Designing a minibinder against UPF0102 protein BHV99_01445

The target is BHV99_01445, a UPF0102 family protein from Eubacteriales. Its site spans the N-terminal helical region, a C-terminal strand pair and nearby loops. The binder has 88 residues. All structures and binding effects here come from computation, not experiment.

Target sequence: MEKMMNKRKFGIIGEKIAQKYLKDNKYEIIENNYYTRNGEIDIIASKNNYIIFVEVKTRTNEKYGKPSEAVNNTKKIHMKKSAAMFLKENNFSKFTIRFDVIEVYMINGKCKINHIKQII

Starting binder: QEPRYPIEDMAKQALIEMRAIAVREGKDPDATPPGTDSEEYSILFQKLALELYLEASGAPVDGYITLTEYRAILKALKPDMDEMAAEQ

This is the structural model for those sequences.
């Protein structure tokens, strides 16, 4: 079994769990896996007057789960550019923009979620 | 033909078995990483894992699974989880 295929599988699982978590918390999912030349936004959601651009991180070890370091500055720049492209294509002029990270931990068969709001 | 079971039921069973494995290995089966949890997210994790590994084996993903498939996937899943953690 190939290591890269397993990592991809856990990433897919993490994104689907993050989507359910957002729905359970009254977010509306607008788009999944929005691709631009600047990269991918994993989930675009709305709640109240917010449009939220979400990066999903899958973790299988607590040792690597420092929340404040989940997204580096280069990724933040790419997220902002991709969000700008999405907003240019869609009319959300009355919405406030927010960037979040959702960490999905998968340890000993259990799953936990850490939602880090407003990382930018 | 071998009997087939709803994947959701087998996902619940998989969670029970993974916790039992943790106990046998001297681990805390209730070790709590940071964040929000519920049994529902753990069951969803197991269900999605069963579905993705079943698909990779070439079997249909139609909401059902045999015990033979289930056991093979559980055997593969535990080492893959440990291997991924070691690489981080």
């Amino acid at each position: 079994m190939e290591k890269m295929m397993n990592k991809r599988k856990f990433g897919i699982i993490g994104e689907k769990i993050a989507q359910k978590y957002l729905k359970d918390n009254k977010y509306e999912i607008i788009e999944n896996n929005y691709y631009t030349r600047n990269g991918e936004i994993d989930i675009i959601a709305s709640k109240n007057n917010y449009i939220i651009f979400v990066e999903v991180k899958t973790r299988t070890n607590e040792k690597y789960g420092k929340p404040s370091e989940a997204v580096n500055n280069t990724k933040k720049i790419h997220m902002k550019k991709s969000a700008a492209m999405f907003l240019k294509e869609n009319n959300f002029s009355k919405f406030t923009i927010r960037f979040d990270v959702i960490e999905v931990y998968m340890i000993n068969g259990k799953c936990k979620i850490n939602h880090i709001k407003q990382i930018i | 033909q071998e009997p087939r079971y709803p994947i959701e039921d087998m996902a619940k069973q998989a969670l029970i078995e993974m916790r039992a494995i943790a106990v046998r290995e001297g681990k805390d089966p209730d070790a709590t990483p940071p964040g929000t949890d519920s049994e529902e997210y753990s069951i969803l994790f197991q269900k999605l894992a069963l579905e993705l590994y079943l698909e990779a084996s070439g079997a249909p993903v139609d909401g059902y699974i045999t015990l033979t498939e289930y056991r093979a996937i559980l055997k593969a899943l535990k080492p893959d989880m440990d291997e991924m953690a070691a690489e981080q």

Changed residues are always the binder's, and their contact partners the target's. Each variant is compared with the working design, initially the starting binder.

Ala31Ser changes a loop residue with no steady target contact. The variant is predicted to bind about as well and is set aside. Ser31 hydrogen-bonds to Glu62, but some packing elsewhere is lost, possibly cancelling the gain.

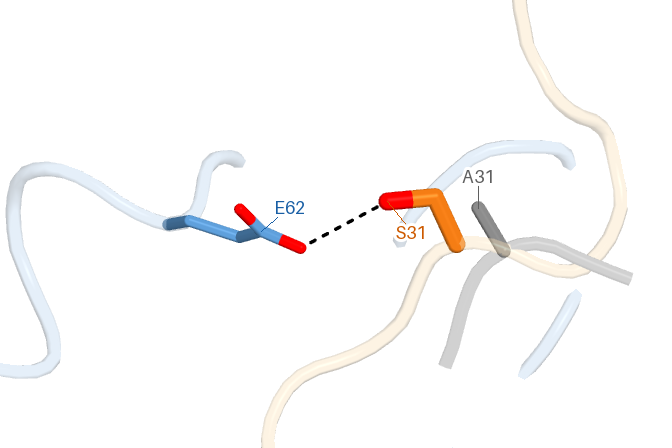
Ala31Ser beside target Glu62, with the old side chain gray, the new one orange and target residues blue. Dashes in these pictures mark polar contacts in a single prediction; a bond that most other predictions lack is treated as absent in the text.

Met18Phe and Pro33Gly come together. Met18, in helix 1, rests against Gly109; Pro33, in the loop, packs on Tyr105, Ile107 and Lys112 and makes a backbone hydrogen bond to Lys112. The pair is predicted to be beneficial and is carried forward. Phe18 still meets Gly109, while Gly33 keeps only the hydrogen bond. Binder Ala31 gains a backbone bond to Asn108, and binder Thr32 reaches Lys110. A more flexible loop may settle better, though neither change is isolated.

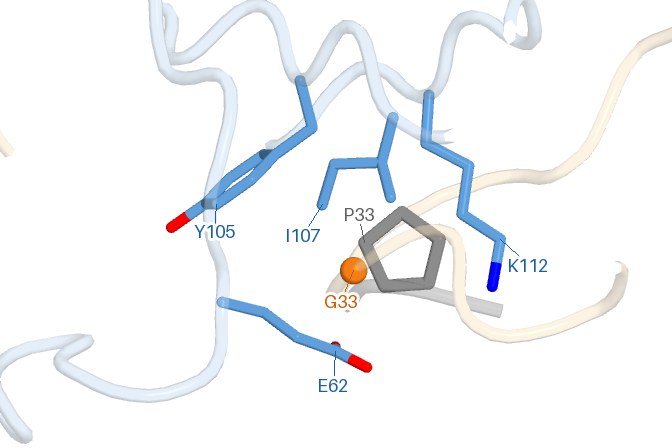
Pro33Gly with target Glu62, Tyr105, Ile107 and Lys112.

Gly33Phe is paired with Phe45His. Gly33 bonds to Lys112, and Phe45, in helix 2, packs among Phe10, Ile13, Met106, Gly109 and Cys111. The pair is predicted to be strongly detrimental and is dropped. Phe33 adds packing along the target strands, but His45 retains only Met106. The smaller, more polar ring probably suits this hydrophobic patch poorly.

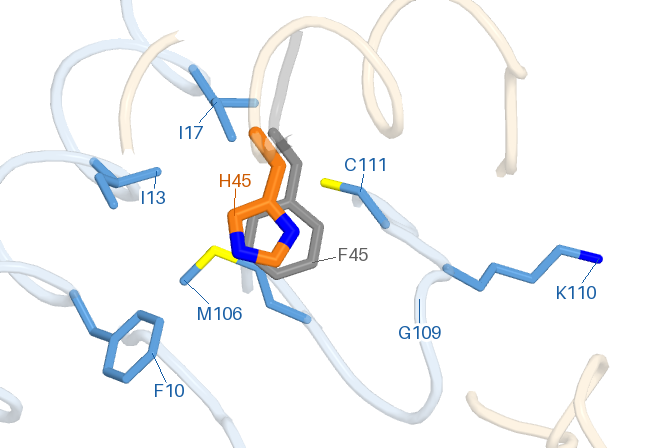
Phe45His with target Phe10, Ile13, Ile17, Met106 and Cys111.

Asp28Asn, Phe45Arg and Leu48Phe alter a loop residue whose backbone bonds to Asn108, the same helix 2 phenylalanine, and a leucine lying against Ile13 and Lys16. The predicted advantage goes to the working design. Asn28 keeps its bond and Phe48 adds Ile17, but Arg45 touches only Ile17 and Met106. A charge among nonpolar side chains is the likeliest cost.

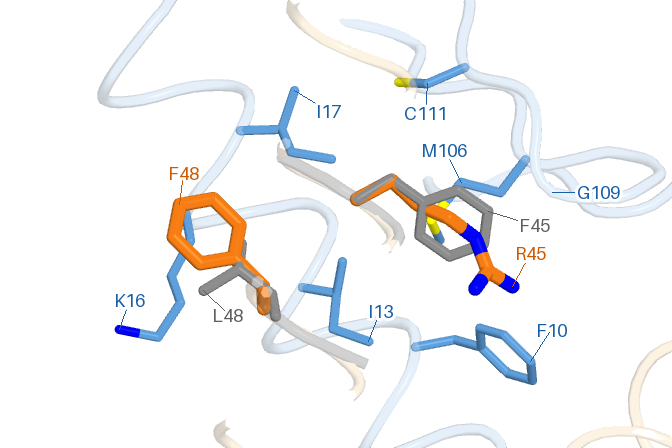
Phe45Arg and Leu48Phe with target Phe10, Ile13, Lys16, Ile17 and Met106.

Lys27Met, Gly33Asn and Ala49Met replace residues that respectively graze Asn108, bond to Lys112 and graze Ile13. This binder should bind less avidly and is dropped. Met27 remains peripheral and Met49 packs on Phe10 and Ile13. Asn33 meets Tyr105 but loses the Lys112 bond, and binder Ala31 and Thr32 lose hydrogen bonds too, so a disturbed loop may outweigh the added packing.

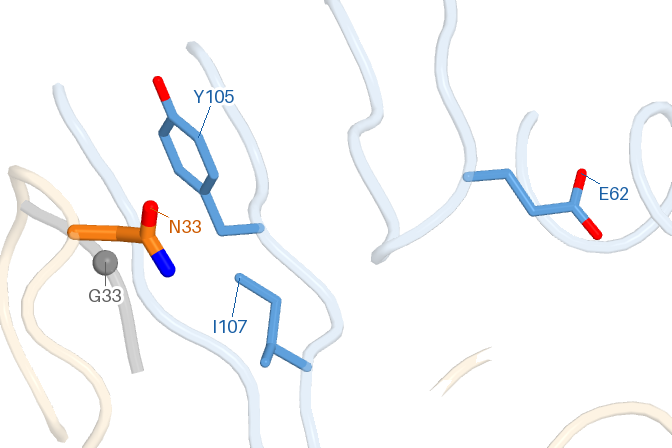
Gly33Asn with target Glu62, Tyr105 and Ile107.

Met81Phe and Met84Ile lie in helix 3, where both methionines touch Phe10 and Met84 also packs on and bonds to Thr60. The computed call is neutral, and the working design stays. Neither new residue holds a steady contact, which suggests that the methionines contribute only modestly.

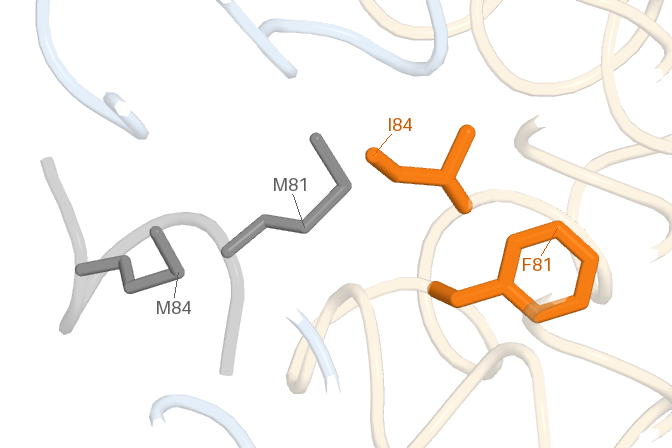
Met81Phe and Met84Ile, with the old binder laid onto the new pose and no target residue near enough to draw.

Thr32Val changes a loop residue that packs on Lys110 and Lys112 and hydrogen-bonds to the latter. The modelled interface binds about the same, and the change is not kept. The similarly shaped valine preserves the packing, so the lost bond appears dispensable.

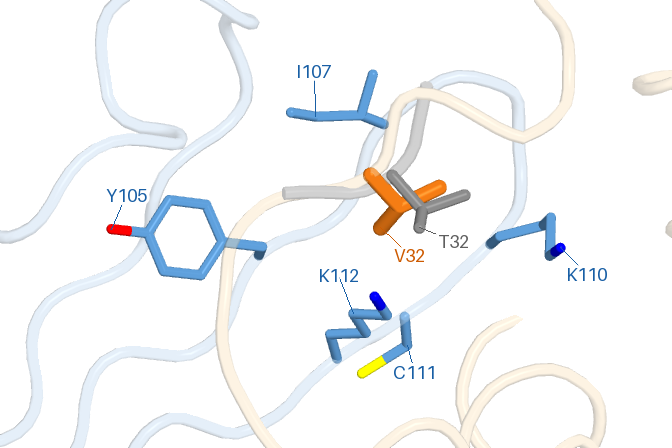
Thr32Val with target Tyr105, Ile107, Lys110 and Lys112.

Ala31Ser returns, now in a design where the Ala31 backbone bonds to Asn108. It is predicted to be beneficial and joins the working design. Ser31 only brushes Glu62, Ile107 and Asn108, so its own contacts do not explain the gain. Elsewhere, binder Phe18 reaches Asn108, Ala85 bonds to Asn61 and Glu87 forms a salt bridge with Lys3. The effect of this serine evidently depends on the surrounding design.

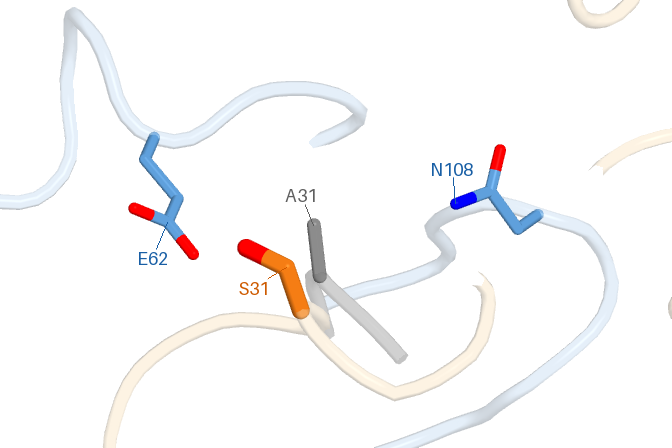
Ala31Ser with target Glu62 and Asn108.

Thr36Asp, Gln46Phe and Met84Phe come together. Thr36 pairs backbone to backbone with Ile113, Gln46 hydrogen-bonds to the Gly109 backbone, and Met84 lies against Lys7, Phe10 and Thr60. The set is predicted to help binding and is carried forward. Asp36 keeps the pairing, Phe46 packs on Gly109, and Phe84 extends its predecessor's packing to Thr58. Binder Asp37 also gains a salt bridge to Lys110. Broader aromatic packing and extra negative charge near the target's lysines are both plausible contributors, but cannot be separated.

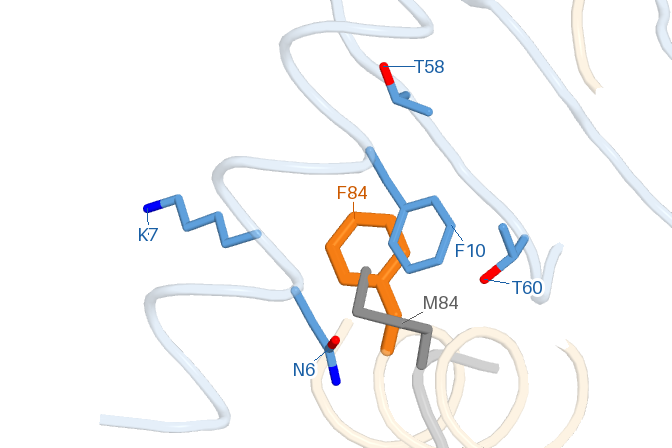
Met84Phe with target Asn6, Lys7, Phe10, Thr58 and Thr60.

Phe45Gln, on its own, replaces the ring now seated among Phe10, Ile13, Ile17 and Met106. The prediction heavily favors the working design. The variant has no reliable modelled placement on the target. With the change isolated, Phe45 looks like an anchor that a flexible polar amide cannot replace.

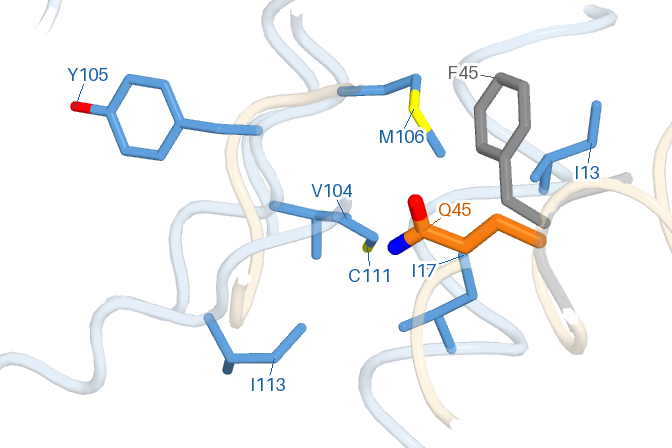
Phe45Gln laid onto the earlier design's pose, with target Ile13, Ile17, Met106 and Cys111.

Asp36Tyr, Phe45Asn and Phe84Ile alter the residue paired with Ile113, that anchor, and the ring against Lys7, Phe10, Thr58 and Thr60. This binder should bind far less avidly and is dropped. Tyr36 keeps the backbone pairing, but Asn45 touches only Ile17 and Ile84 has no steady contact. Losing both rings from around target Phe10 probably accounts for the decline.

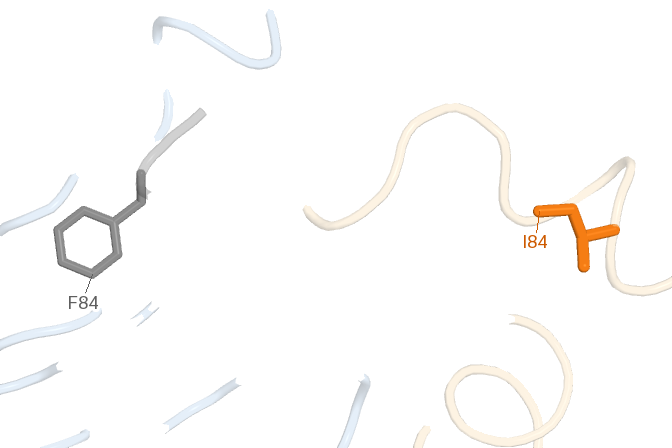
Phe84Ile, with the old binder laid onto the new pose and no target residue near enough to draw.

Glu40Tyr changes a helix 2 residue that forms a salt bridge with Lys20 but sits near the like-charged Asp24. The computed call is neutral, and it is not kept. Tyr40 still packs on Lys20, and removing an attraction and a repulsion together may leave little net effect.

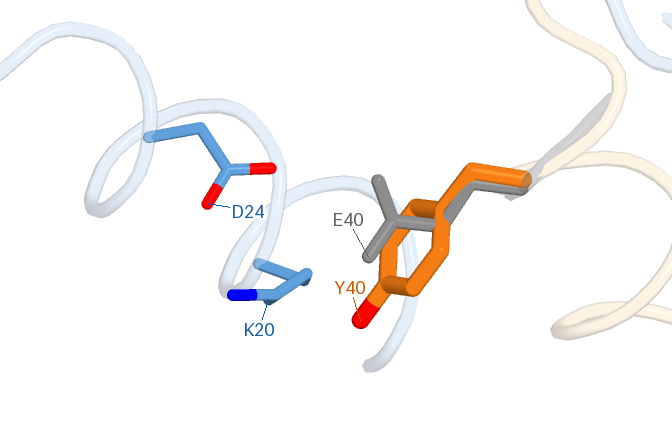
Glu40Tyr with target Lys20 and Asp24.

Lys27Arg changes a loop residue resting on Asn108. The modelled interface binds much as before, so the lysine stays. Arg27 hydrogen-bonds to Asn108, as does the backbone of binder Ser31, but such bonds may gain little over bonds to water.

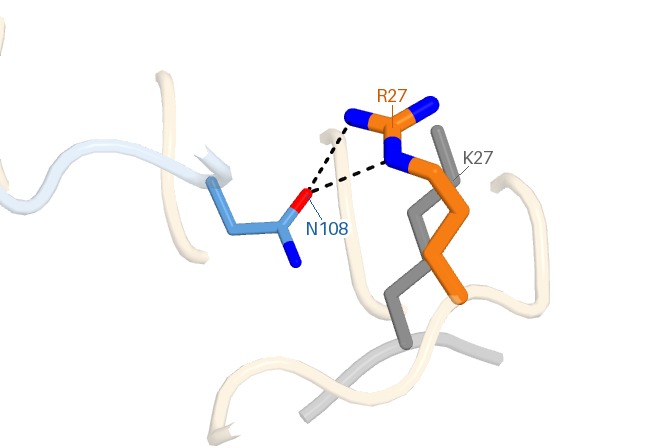
Lys27Arg with target Asn108.

Gly33Tyr and Asp36Lys alter residues whose backbones bond to Lys112 and Ile113. The pair is predicted to be neutral and is set aside. Both bonds survive. Tyr33 adds packing on Glu62, Tyr105, Ile107 and Lys112 and a bond to the Lys110 backbone, while binder Asp28 and Phe46 lose contacts. Tolerance of a ring here suggests that His45 caused the decline of the earlier Phe33 variant.

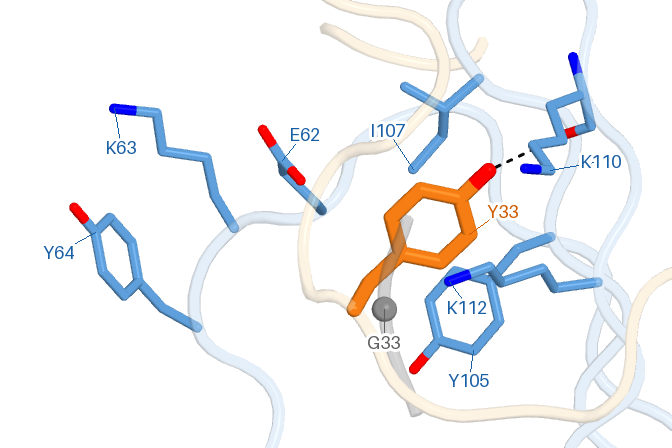
Gly33Tyr with target Glu62, Tyr105, Ile107, Lys110 and Lys112.

Phe45Val, Ala49Ile and Gln88Tyr replace the anchor, an alanine grazing Ile13, and the terminal glutamine, which touches Arg59 and hydrogen-bonds to Thr58, Thr60 and Asn61. The set is predicted to be strongly detrimental and is dropped. Val45 touches Ile17, Met106 and Cys111 but misses Phe10 and Ile13. Ile49 packs on Ile13, and Tyr88 loses the hydrogen bonds. Valine is probably too short, although the terminal change may share the cost.

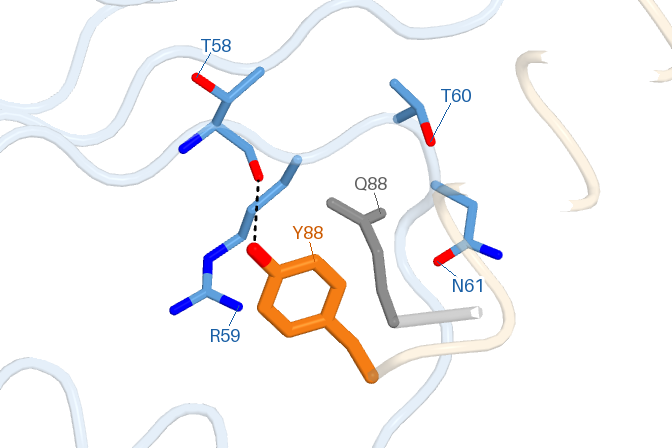
Gln88Tyr with target Thr58, Arg59, Thr60 and Asn61.

Asp37Leu changes a loop residue that packs on Lys110 and Lys112 and forms a salt bridge with Lys110. The predicted result is roughly a tie, and the aspartate stays. Leu37 packs along Cys111 to Ile113 and pairs with the Cys111 backbone. Binder Asp36 takes over the salt bridge and Gly35 the Ile113 pairing, so the loop seems to rearrange into a comparable fit.

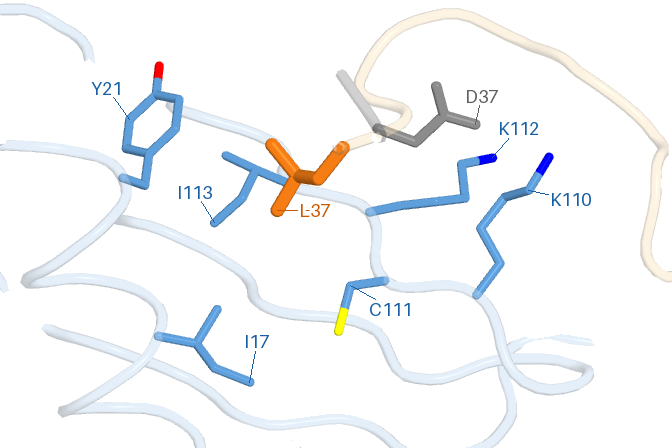
Asp37Leu with target Lys110, Cys111, Lys112 and Ile113.

Ser38Leu changes a loop residue that hardly reaches Cys111. This binder should bind about as avidly and is not kept. Leu38 is just as marginal, so its added bulk probably goes unused.

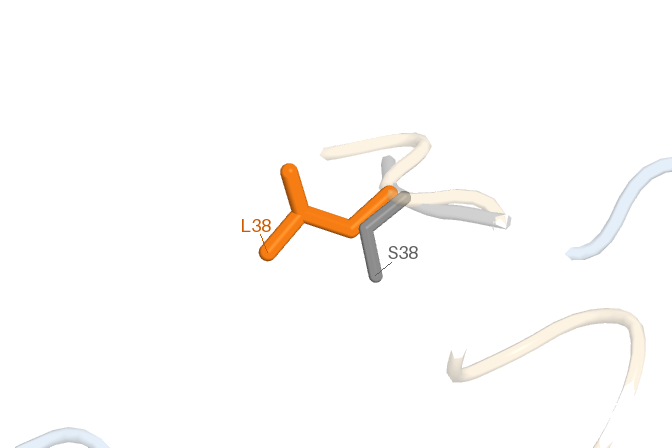
Ser38Leu, with no target residue near enough to draw.

The best design overall carries Met18Phe, Ala31Ser, Pro33Gly, Thr36Asp, Gln46Phe and Met84Phe. It is predicted to bind far better than the starting binder, with a confidently modelled interface.

Final binder: QEPRYPIEDMAKQALIEFRAIAVREGKDPDSTGPGDDSEEYSILFFKLALELYLEASGAPVDGYITLTEYRAILKALKPDMDEFAAEQ

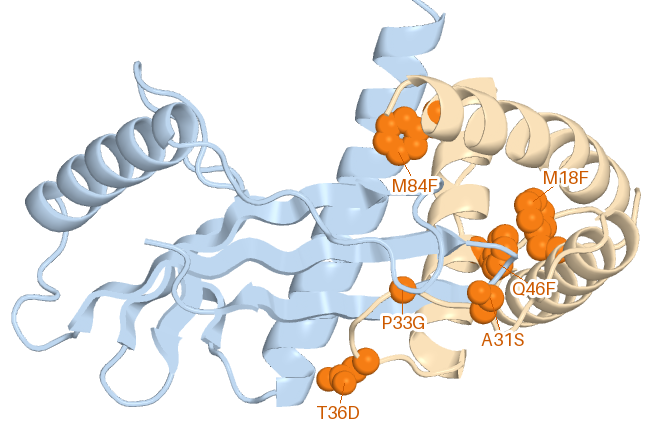
The final complex, with the target pale blue, the binder pale orange and side chains that differ from the start as orange spheres.

Above all, the predictions favor phenylalanine at binder position 45, against target Phe10, Ile13, Ile17 and Met106. Every variant with a polar, charged or smaller residue there fares worse, so these are best avoided, though only glutamine is tested alone. Binder Tyr41, Leu44, Leu48 and Leu52 extend this nonpolar face. Phenylalanines at 46 and 84 and a hydrogen-bonding Gln88 belong to the best design, but their individual worth is unresolved.

Along the target strand from Cys111 to Ile113, the predictions favor a loop that keeps backbone hydrogen bonds, with some freedom in side chains. Gly33 with Ser31 suits it, while the variant with Asn33, which loses such bonding, fares worse. The changes tried singly at binder positions 27, 32, 37, 38 and 40 make little predicted difference.